# Substitutions in a nanobody designed against a NUDIX domain-containing protein

The starting design was a 121-residue nanobody modelled against a NUDIX domain-containing protein from Bacillaceae. All structures and effects described here were computed, with no laboratory measurement behind them.

Target sequence: MKLTKNNGREFLNFISISEEEIVDYLPLAGSFAVIKCEGKYLMCYNIWRKQWELPAGRREGDETPKECAIRELFEETGQIVSDLDFKGLLKFQKTISGEVGYNPVYFTEMVRLQPHT

Starting nanobody: QVQLVESGGGSVQAGGSLRLSCAASGVTSSIKVMGWFRQAPGKQREFVAAINTGNGRTYYADSVKGRFTITRDNAKNTMYLQMDSLKPEDTAVYYCNAVVELRRNVQDNYWGQGTQVTVSS

Backbone model:
């Protein structure tokens, strides 16, 4: 075991798939937006959980997992990107219910960040 | 590789309107998002509005929603910010921004020199 539990979820593994294969994995939880800049990863502080987290959140309306990742990145960090590259799924299990879920993971490098708001 | 030139700034009374323009030149096909940021004296530069050059999706800061409208003329590589119902709090230097794709999975930001907007009460 390498990942710590977070909000009652335990990481099981990372699944490398193509973006077209996402439809085979249900339920989808929130999308992660991973940004690398100057060799470091962009984090945002969650005031409710009092910890630094990767930008992420649940889909709204009819948006795709990628559109969700782009929107959450903007809302949480102020960064606007044109696109993100899909990297795979984080598979997790809820510790109380035993339910399995999947987080889509998206990535880009930014040479320079836009100013933080 | 990309240059951005703002115009259209000036002074106006509260409740008035201004329209900013940002003309892009150079390797403009690499520009995937264009936007506006502003910086008031003694404050950090903050996001105002942006537009995706491919699908036309727009983004607005909460403080300007309903008052500002961003549009783009693809043929001229020019972005516009229509600013209506201006308030003294909108006084700032407005900077044009472009998000460019340098290569797959690598993006960068370019900036114009800024144009002053002053709203008097």
């Amino acid at each position: 075991m390498k990942l710590t539990k977070n909000n009652g979820r335990e990481f099981l593994n990372f699944i490398s798939i193509s973006e077209e294969e996402i439809v085979d994995y249900l339920p989808l939880a929130g999308s992660f937006a991973v940004i690398k800049c100057e060799g470091k990863y962009l984090m945002c502080y969650n005031i409710w959980r009092k910890q630094w987290e990767l930008p992420a959140g649940r889909r709204e309306g009819d948006e795709t997992p990628k559109e969700c990742a782009i929107r959450e990145l903007f809302e949480e960090t102020g960064q606007i990107v044109s696109d993100l590259d899909f990297k795979g799924l984080l598979k997790f299990q809820k510790t109380i219910s035993g339910e399995v879920g999947y987080n889509p993971v998206y990535f880009t490098e930014m040479v320079r960040l836009q100013p933080h708001t | 590789q990309v240059q951005l030139v703002e115009s259209g700034g000036g002074s106006v009374q509260a409740g008035g309107s201004l329209r900013l323009s940002c003309a892009a030149s150079g390797v403009t096909s690499s520009i995937k998002v264009m936007g506006w940021f502003r910086q008031a004296p003694g404050k950090q530069r903050e996001f105002v509005a942006a537009i995706n050059t491919g699908n036309g999706r727009t983004y607005y800061a909460d403080s300007v929603k309903g008052r500002f409208t961003i549009t783009r003329d693809n043929a001229k590589n020019t972005m516009y910010l229509q600013m209506d119902s201006l308030k003294p709090e909108d006084t700032a230097v407005y900077y044009c921004n472009a998000v460019v794709e340098l290569r797959r999975n690598v993006q960068d930001n370019y900036w114009g020199q800024g144009t002053q907007v002053t709203v008097s009460s």

Residues are numbered sequentially along each chain, not by an antibody scheme. The binder's CDR3 lay along a target strand and the following loop, with Asn105 and Gln107 pairing backbone to backbone with target Glu109 and Val111. Salt bridges joined binder Arg104 to target Asp85, and binder Asp108 to target Arg112. CDR1 rested on target Ile80 and Ser82, while the framework covered target Phe74, Ile80, Gln114 and Pro115.

Each trial made one substitution in the binder's CDR3 and was compared with the parent, the best design at that point.

## Trial 1. Asparagine 109 to aspartate

Binder Asn109 hydrogen-bonded to target Arg112 and Gln114. Aspartate was predicted to weaken binding. It kept Gln114 but lost the bonds to Arg112, probably in part because a carboxylate cannot donate a hydrogen bond to a backbone carbonyl as an amide can.

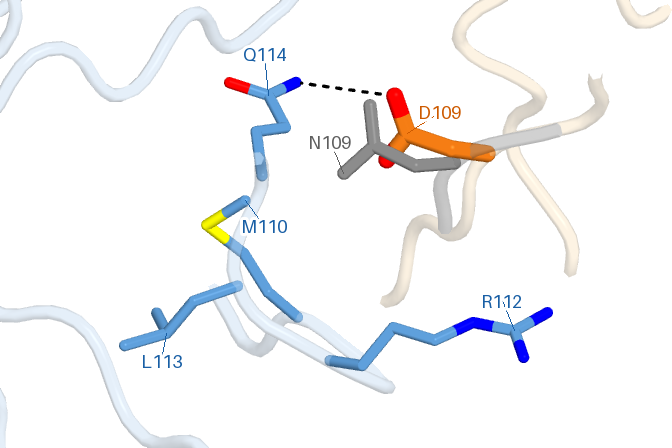
Asparagine 109 to aspartate, with the old side chain in gray, the new in orange and target Met110, Arg112, Leu113 and Gln114 in blue. Each close-up shows one of several predicted models, with close polar atoms joined by dashes; a bond that most other predictions lack is treated as absent in the text.

## Trial 2. Aspartate 108 to tyrosine

Binder Asp108 packed against target Val111 and held Arg112 through a salt bridge and a hydrogen bond to its backbone. The tyrosine variant was predicted to be a far weaker binder than the parent. It could not be placed reliably on the target, so the loss of the charge pair was only a plausible cause.

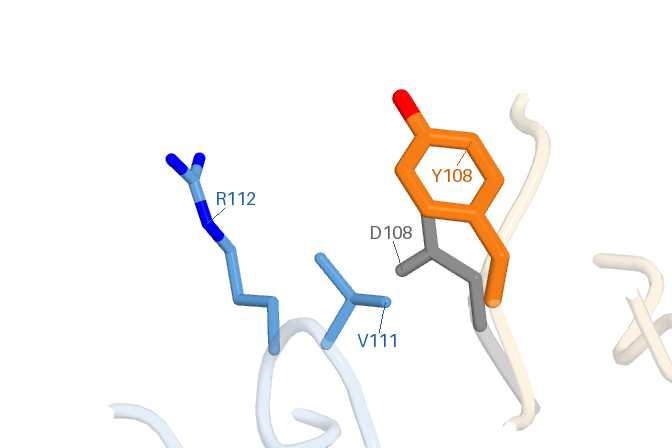
Aspartate 108 to tyrosine, beside target Val111 and Arg112.

## Trial 3. Aspartate 108 to glutamate

The same aspartate, partner of target Arg112, was lengthened by one carbon. The change hurt predicted binding. Glu108 touched only Val111, and binder Asn109 lost its backbone bond to Arg112. Charge alone was apparently insufficient without the right reach.

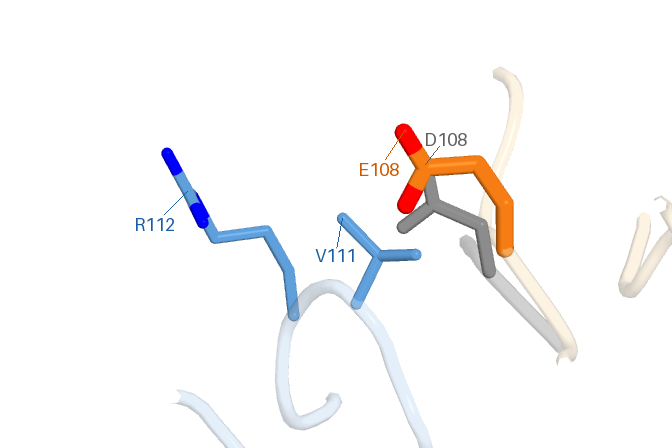
Aspartate 108 to glutamate, beside target Val111 and Arg112.

## Trial 4. Valine 106 to leucine

Binder Val106 only grazed target Thr108, Glu109 and Val111. Leucine shifted predicted binding favorably, and this variant became the parent. Leu106 packed against Glu109 and Val111, suggesting that its extra reach covered the strand better. The gain came despite lost contacts from binder residues 107, 108 and 109 to target Met110, Arg112 and Gln114, respectively.

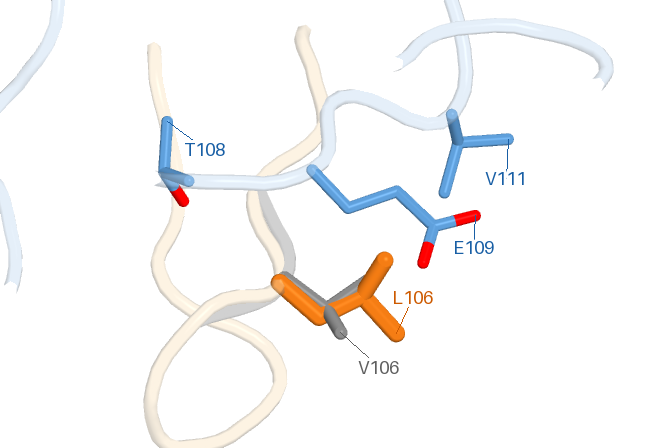
Valine 106 to leucine, beside target Thr108, Glu109 and Val111.

## Trial 5. Aspartate 108 to tyrosine

In the Leu106 parent, Asp108 still met target Val111 and Arg112. Tyrosine was estimated to diminish binding greatly. The ring packed against Val111, but the salt bridge and the neighboring backbone bond to Arg112 disappeared, and the packing evidently could not replace them.

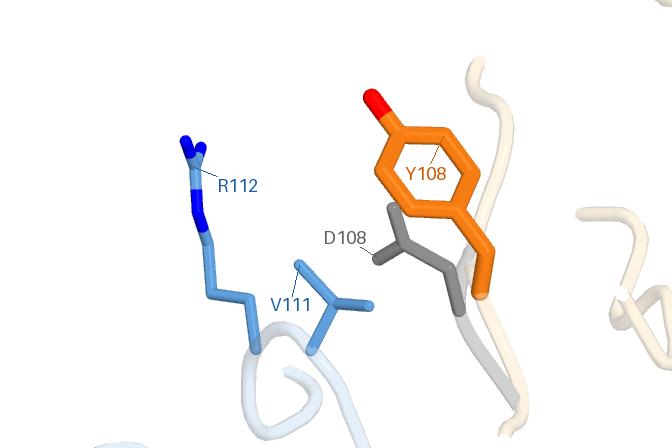
Aspartate 108 to tyrosine, with target Val111 and Arg112.

## Trial 6. Arginine 104 to histidine

Binder Arg104 formed a salt bridge with target Asp85. The histidine variant roughly matched the parent in predicted binding and was not retained. His104 merely rested against Asp85, which implied that this charge pair contributed little.

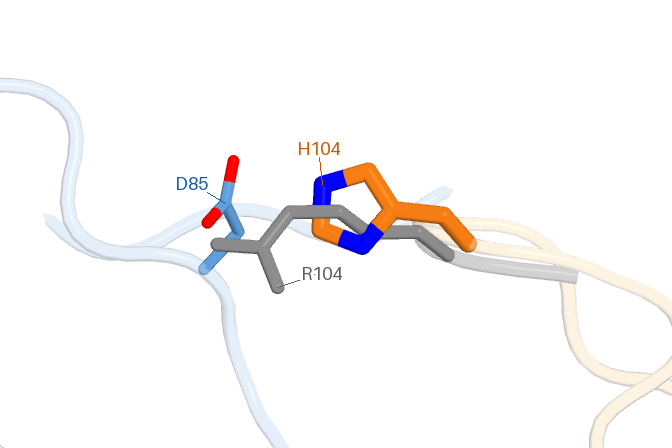
Arginine 104 to histidine, beside target Asp85.

## Trial 7. Asparagine 105 to glycine

Binder Asn105 hydrogen-bonded to target Asp85, packed against Asp85 and Phe107, and bonded through its backbone to Thr108 and Glu109. Glycine left predicted binding about unchanged, and the parent stood. Only the backbone bonds survived, so they were probably the main contribution of this position.

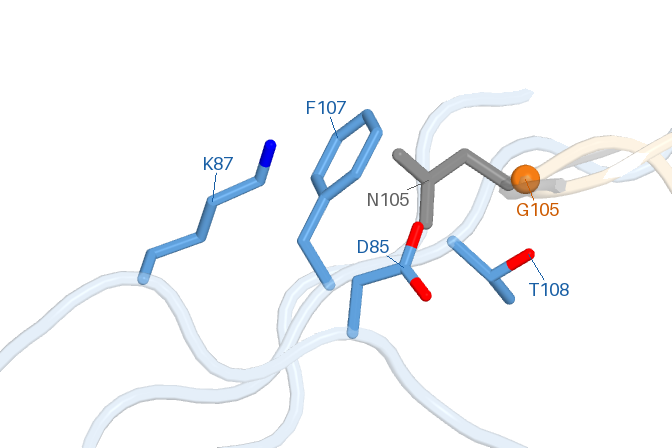
Asparagine 105 to glycine, beside target Asp85, Lys87, Phe107 and Thr108.

## Trial 8. Aspartate 108 to glycine

This substitution removed the side chain that met target Val111 and Arg112. The variant was predicted to be the weaker binder. Gly108 scarcely reached Val111, the salt bridge was gone, and bonds from binder Asn97 to target Gln114 and from binder Asn109 to Arg112 were lost. Since glycine adds no bulk, crowding alone could not explain this position's sensitivity.

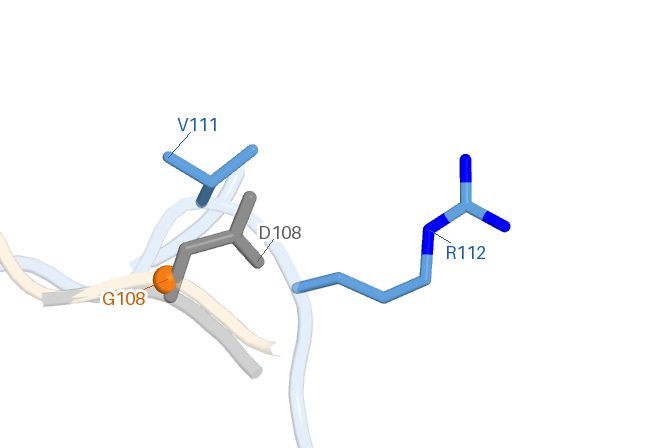
Aspartate 108 to glycine, beside target Val111 and Arg112.

## Trial 9. Asparagine 109 to glutamine

Binder Asn109 hydrogen-bonded to target Arg112 and packed against Gln114. The change to glutamine hurt predicted binding. Gln109 kept those contacts and added a bond to the backbone of target Leu113, while binder Asn97 lost its bond to Gln114. The longer amide may have disturbed its surroundings, but the contacts gave no clear explanation.

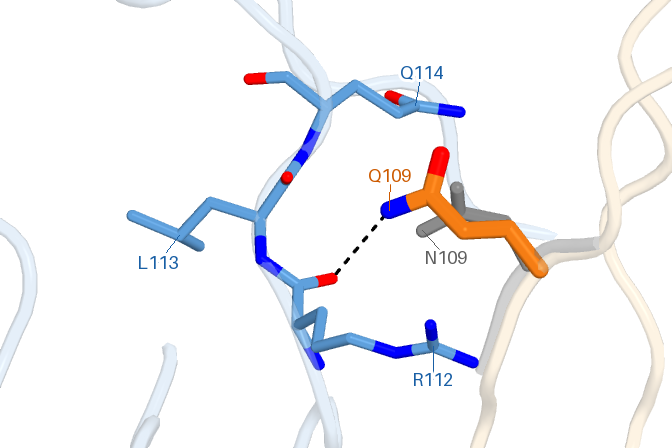
Asparagine 109 to glutamine, beside target Arg112, Leu113 and Gln114.

## Trial 10. Leucine 106 to proline

Binder Leu106 lay against target Glu109 and Val111. Proline shifted predicted binding very unfavorably. It touched both residues and Met110 as well, but binder Arg104 lost its salt bridge and Asn105 its packing. As those contacts had seemed dispensable, the likelier cause was proline's rigid ring straining the paired backbone.

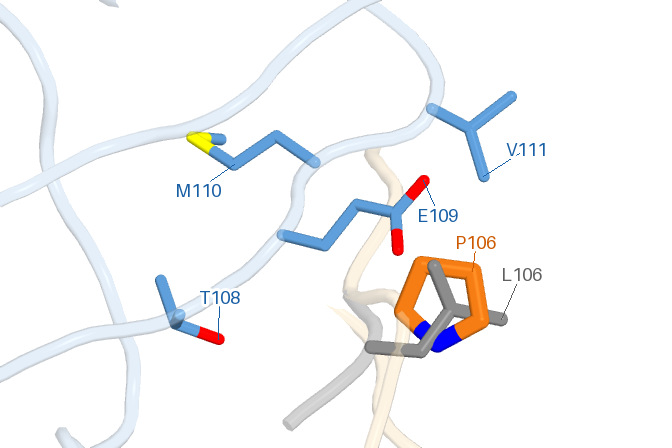
Leucine 106 to proline, beside target Thr108, Glu109, Met110 and Val111.

## Trial 11. Aspartate 108 to glutamate

Asp108, salt-bridged to target Arg112, was now lengthened in the Leu106 parent. Binding was estimated to fall sharply. Glu108 kept only the Val111 contact, and binder Asn109 again lost its backbone bond to Arg112, consistent with a carboxylate placed too far out.

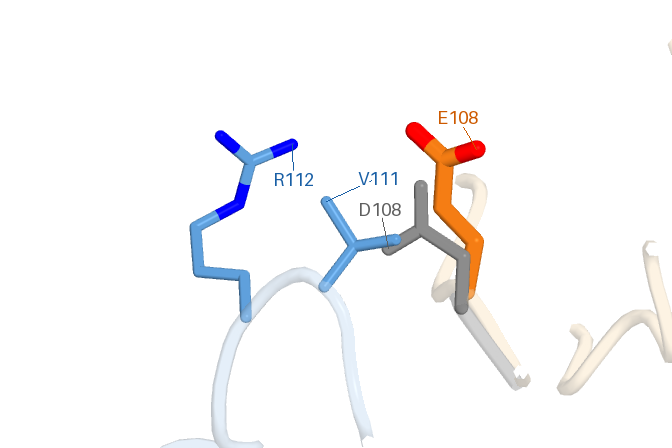
Aspartate 108 to glutamate, with target Val111 and Arg112.

## Trial 12. Glutamine 107 to serine

Binder Gln107 packed against target Val81 and hydrogen-bonded to Ser82, Asp83 and Thr108, while its backbone paired with Glu109 and Val111. The serine variant was predicted to outperform the parent and replaced it. Ser107 gave up the side-chain bonds, kept the pairing and packed against target Met110, and binder Asp108 regained its bond to the Arg112 backbone. The smaller residue may have let the paired strands settle together more easily.

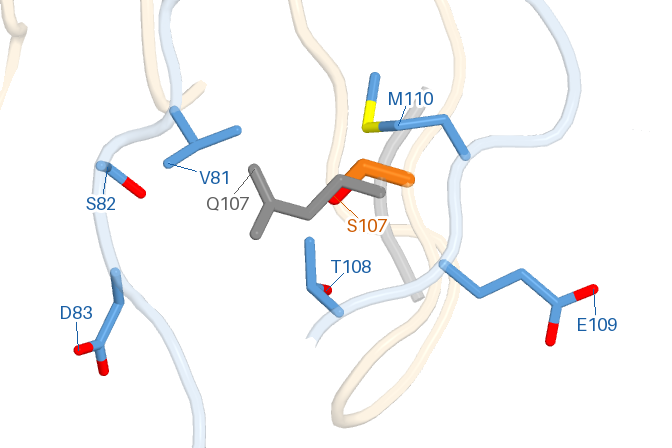
Glutamine 107 to serine, beside target Val81, Ser82, Asp83, Thr108, Glu109 and Met110.

## Trial 13. Leucine 106 to tryptophan

Binder Leu106 covered target Glu109 and Val111. Tryptophan was predicted to weaken binding. It touched the same residues, so the contacts did not explain the decline, although the ring may have been too large to fit as well.

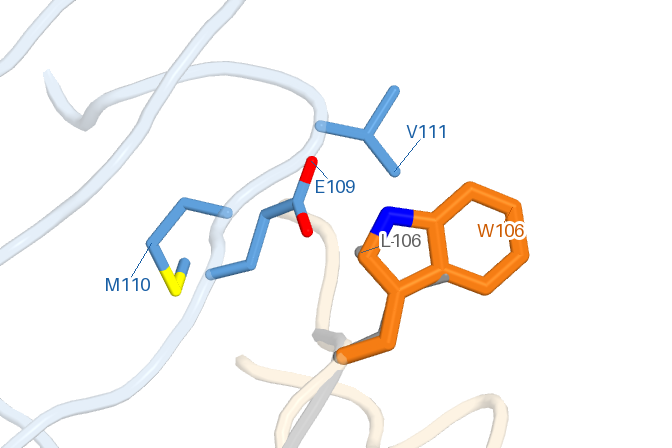
Leucine 106 to tryptophan, beside target Glu109, Met110 and Val111.

## Trial 14. Aspartate 108 to tyrosine

With Leu106 and Ser107 present, Asp108 touched target Val111 and held both the side chain and backbone of Arg112. The tyrosine variant was predicted to be much the weaker binder. Tyr108 retained only Val111, and binder Asn97, Ser107 and Asn109 each lost a contact, suggesting that the aspartate also steadied its neighbors.

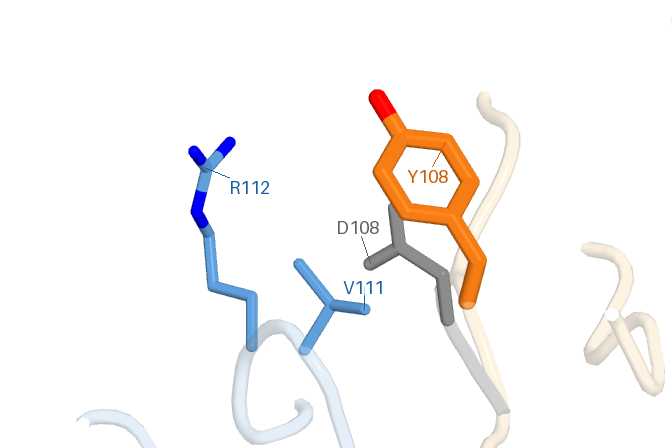
Aspartate 108 to tyrosine, near target Val111 and Arg112.

## Trial 15. Aspartate 108 to glutamate

In the same parent, glutamate replaced the aspartate holding target Arg112. The change hurt predicted binding. Glu108 touched Val111 but not Arg112, while binder Ser107 left target Met110 and binder Asn109 lost its backbone bond. The need for a short acid seemed to persist across parents.

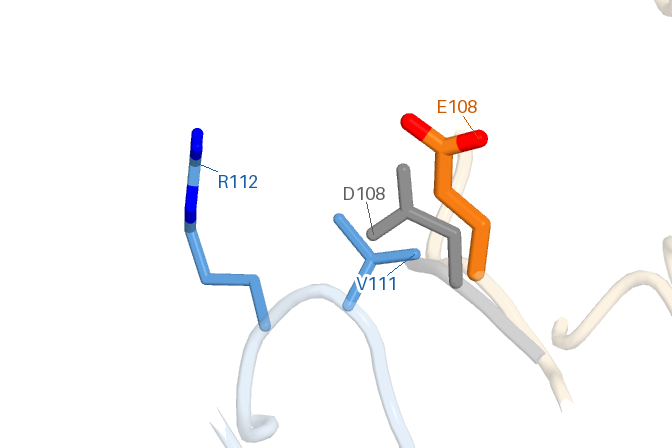
Aspartate 108 to glutamate, near target Val111 and Arg112.

## Trial 16. Valine 99 to aspartate

Binder Val99 lightly brushed target Ile80, Met110 and Gln114. Aspartate shifted predicted binding unfavorably. It remained marginally in touch with Ile80 and Gln114, but binder Phe37 and Asn97 lost Gln114, and Ser107 lost Met110. A charge was probably unwelcome in this largely nonpolar neighborhood.

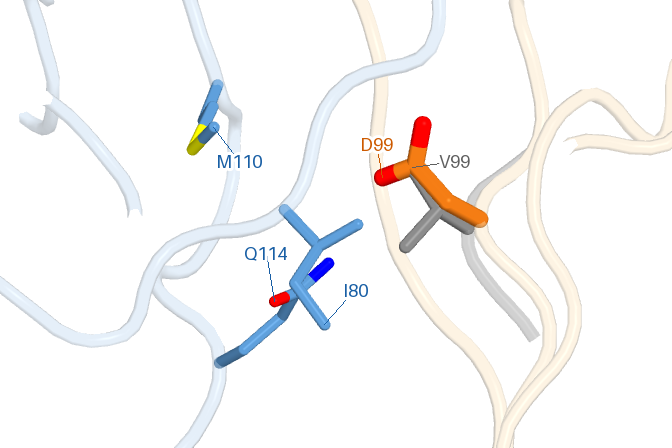
Valine 99 to aspartate, beside target Ile80, Met110 and Gln114.

## Trial 17. Asparagine 109 to isoleucine

Binder Asn109 bonded to target Arg112 through both its backbone and its side chain, and packed against Gln114. Isoleucine was estimated to boost binding and was carried forward. Ile109 kept the backbone bond and packed against both residues. Nonpolar contact apparently served better here than side-chain hydrogen bonding, and a beta-branched residue may also have favored an extended backbone.

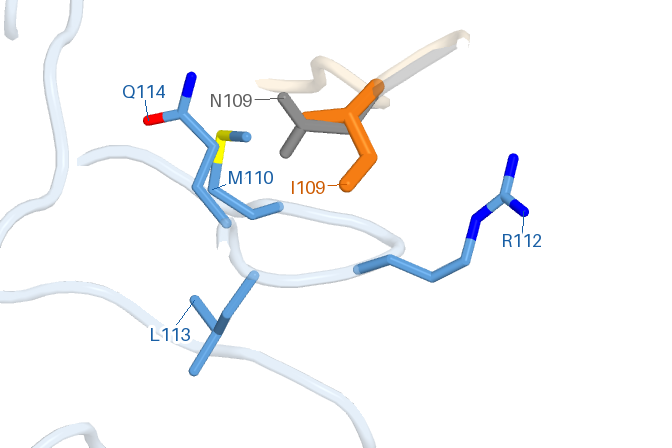
Asparagine 109 to isoleucine, beside target Met110, Arg112, Leu113 and Gln114.

## Trial 18. Aspartate 108 to tryptophan

In the Ile109 parent, Asp108 retained its contacts with target Val111 and Arg112. The tryptophan variant was predicted to fall far short of the parent. No dependable arrangement of the complex emerged, presumably because a large neutral ring could not stand in for the small acid.

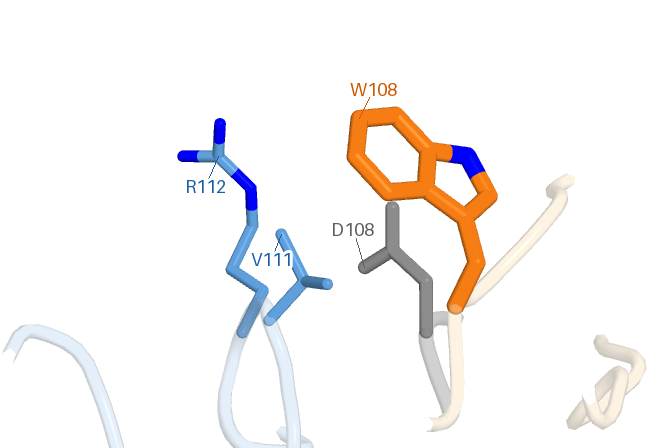
Aspartate 108 to tryptophan, beside target Val111 and Arg112.

## The resulting design

The best design was that of trial 17, combining valine 106 to leucine, glutamine 107 to serine and asparagine 109 to isoleucine. It was predicted to bind far better than the starting design, with a confidently modelled interface.

Final nanobody: QVQLVESGGGSVQAGGSLRLSCAASGVTSSIKVMGWFRQAPGKQREFVAAINTGNGRTYYADSVKGRFTITRDNAKNTMYLQMDSLKPEDTAVYYCNAVVELRRNLSDIYWGQGTQVTVSS

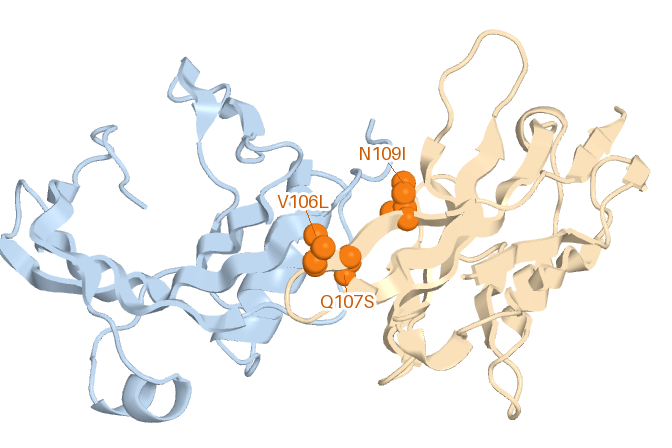
The final complex, with the target in pale blue, the binder in pale orange and the side chains that differ from the start as orange spheres.

## What the target wants from a binder

The predictions favored a CDR3 whose backbone, at binder positions 105, 107 and 109, bonded along target residues 108 to 112. The strictest side-chain requirement was aspartate at binder position 108, facing target Arg112. Around it, they favored leucine at 106 against target Glu109 and Val111, a small serine at 107 against Met110, and isoleucine at 109 against Arg112 and Gln114.

The binder side chains at 104 and 105, facing target Asp85, each tolerated the one replacement tried. Binder Lys32, Val33, Phe47 and Tyr59 covered the target patch of Phe74 and Ile80 to Ser82, while binder Phe37, Asn97 and Trp111 met target Gln114 and Pro115, although none of these was varied.

The predictions disfavored every tested replacement of binder Asp108, even glutamate, along with proline or tryptophan at 106, aspartate at 99, and aspartate or glutamine at 109. Overall, they favored intact backbone pairing, one precisely placed salt bridge and moderately sized nonpolar contacts over additional side-chain hydrogen bonds.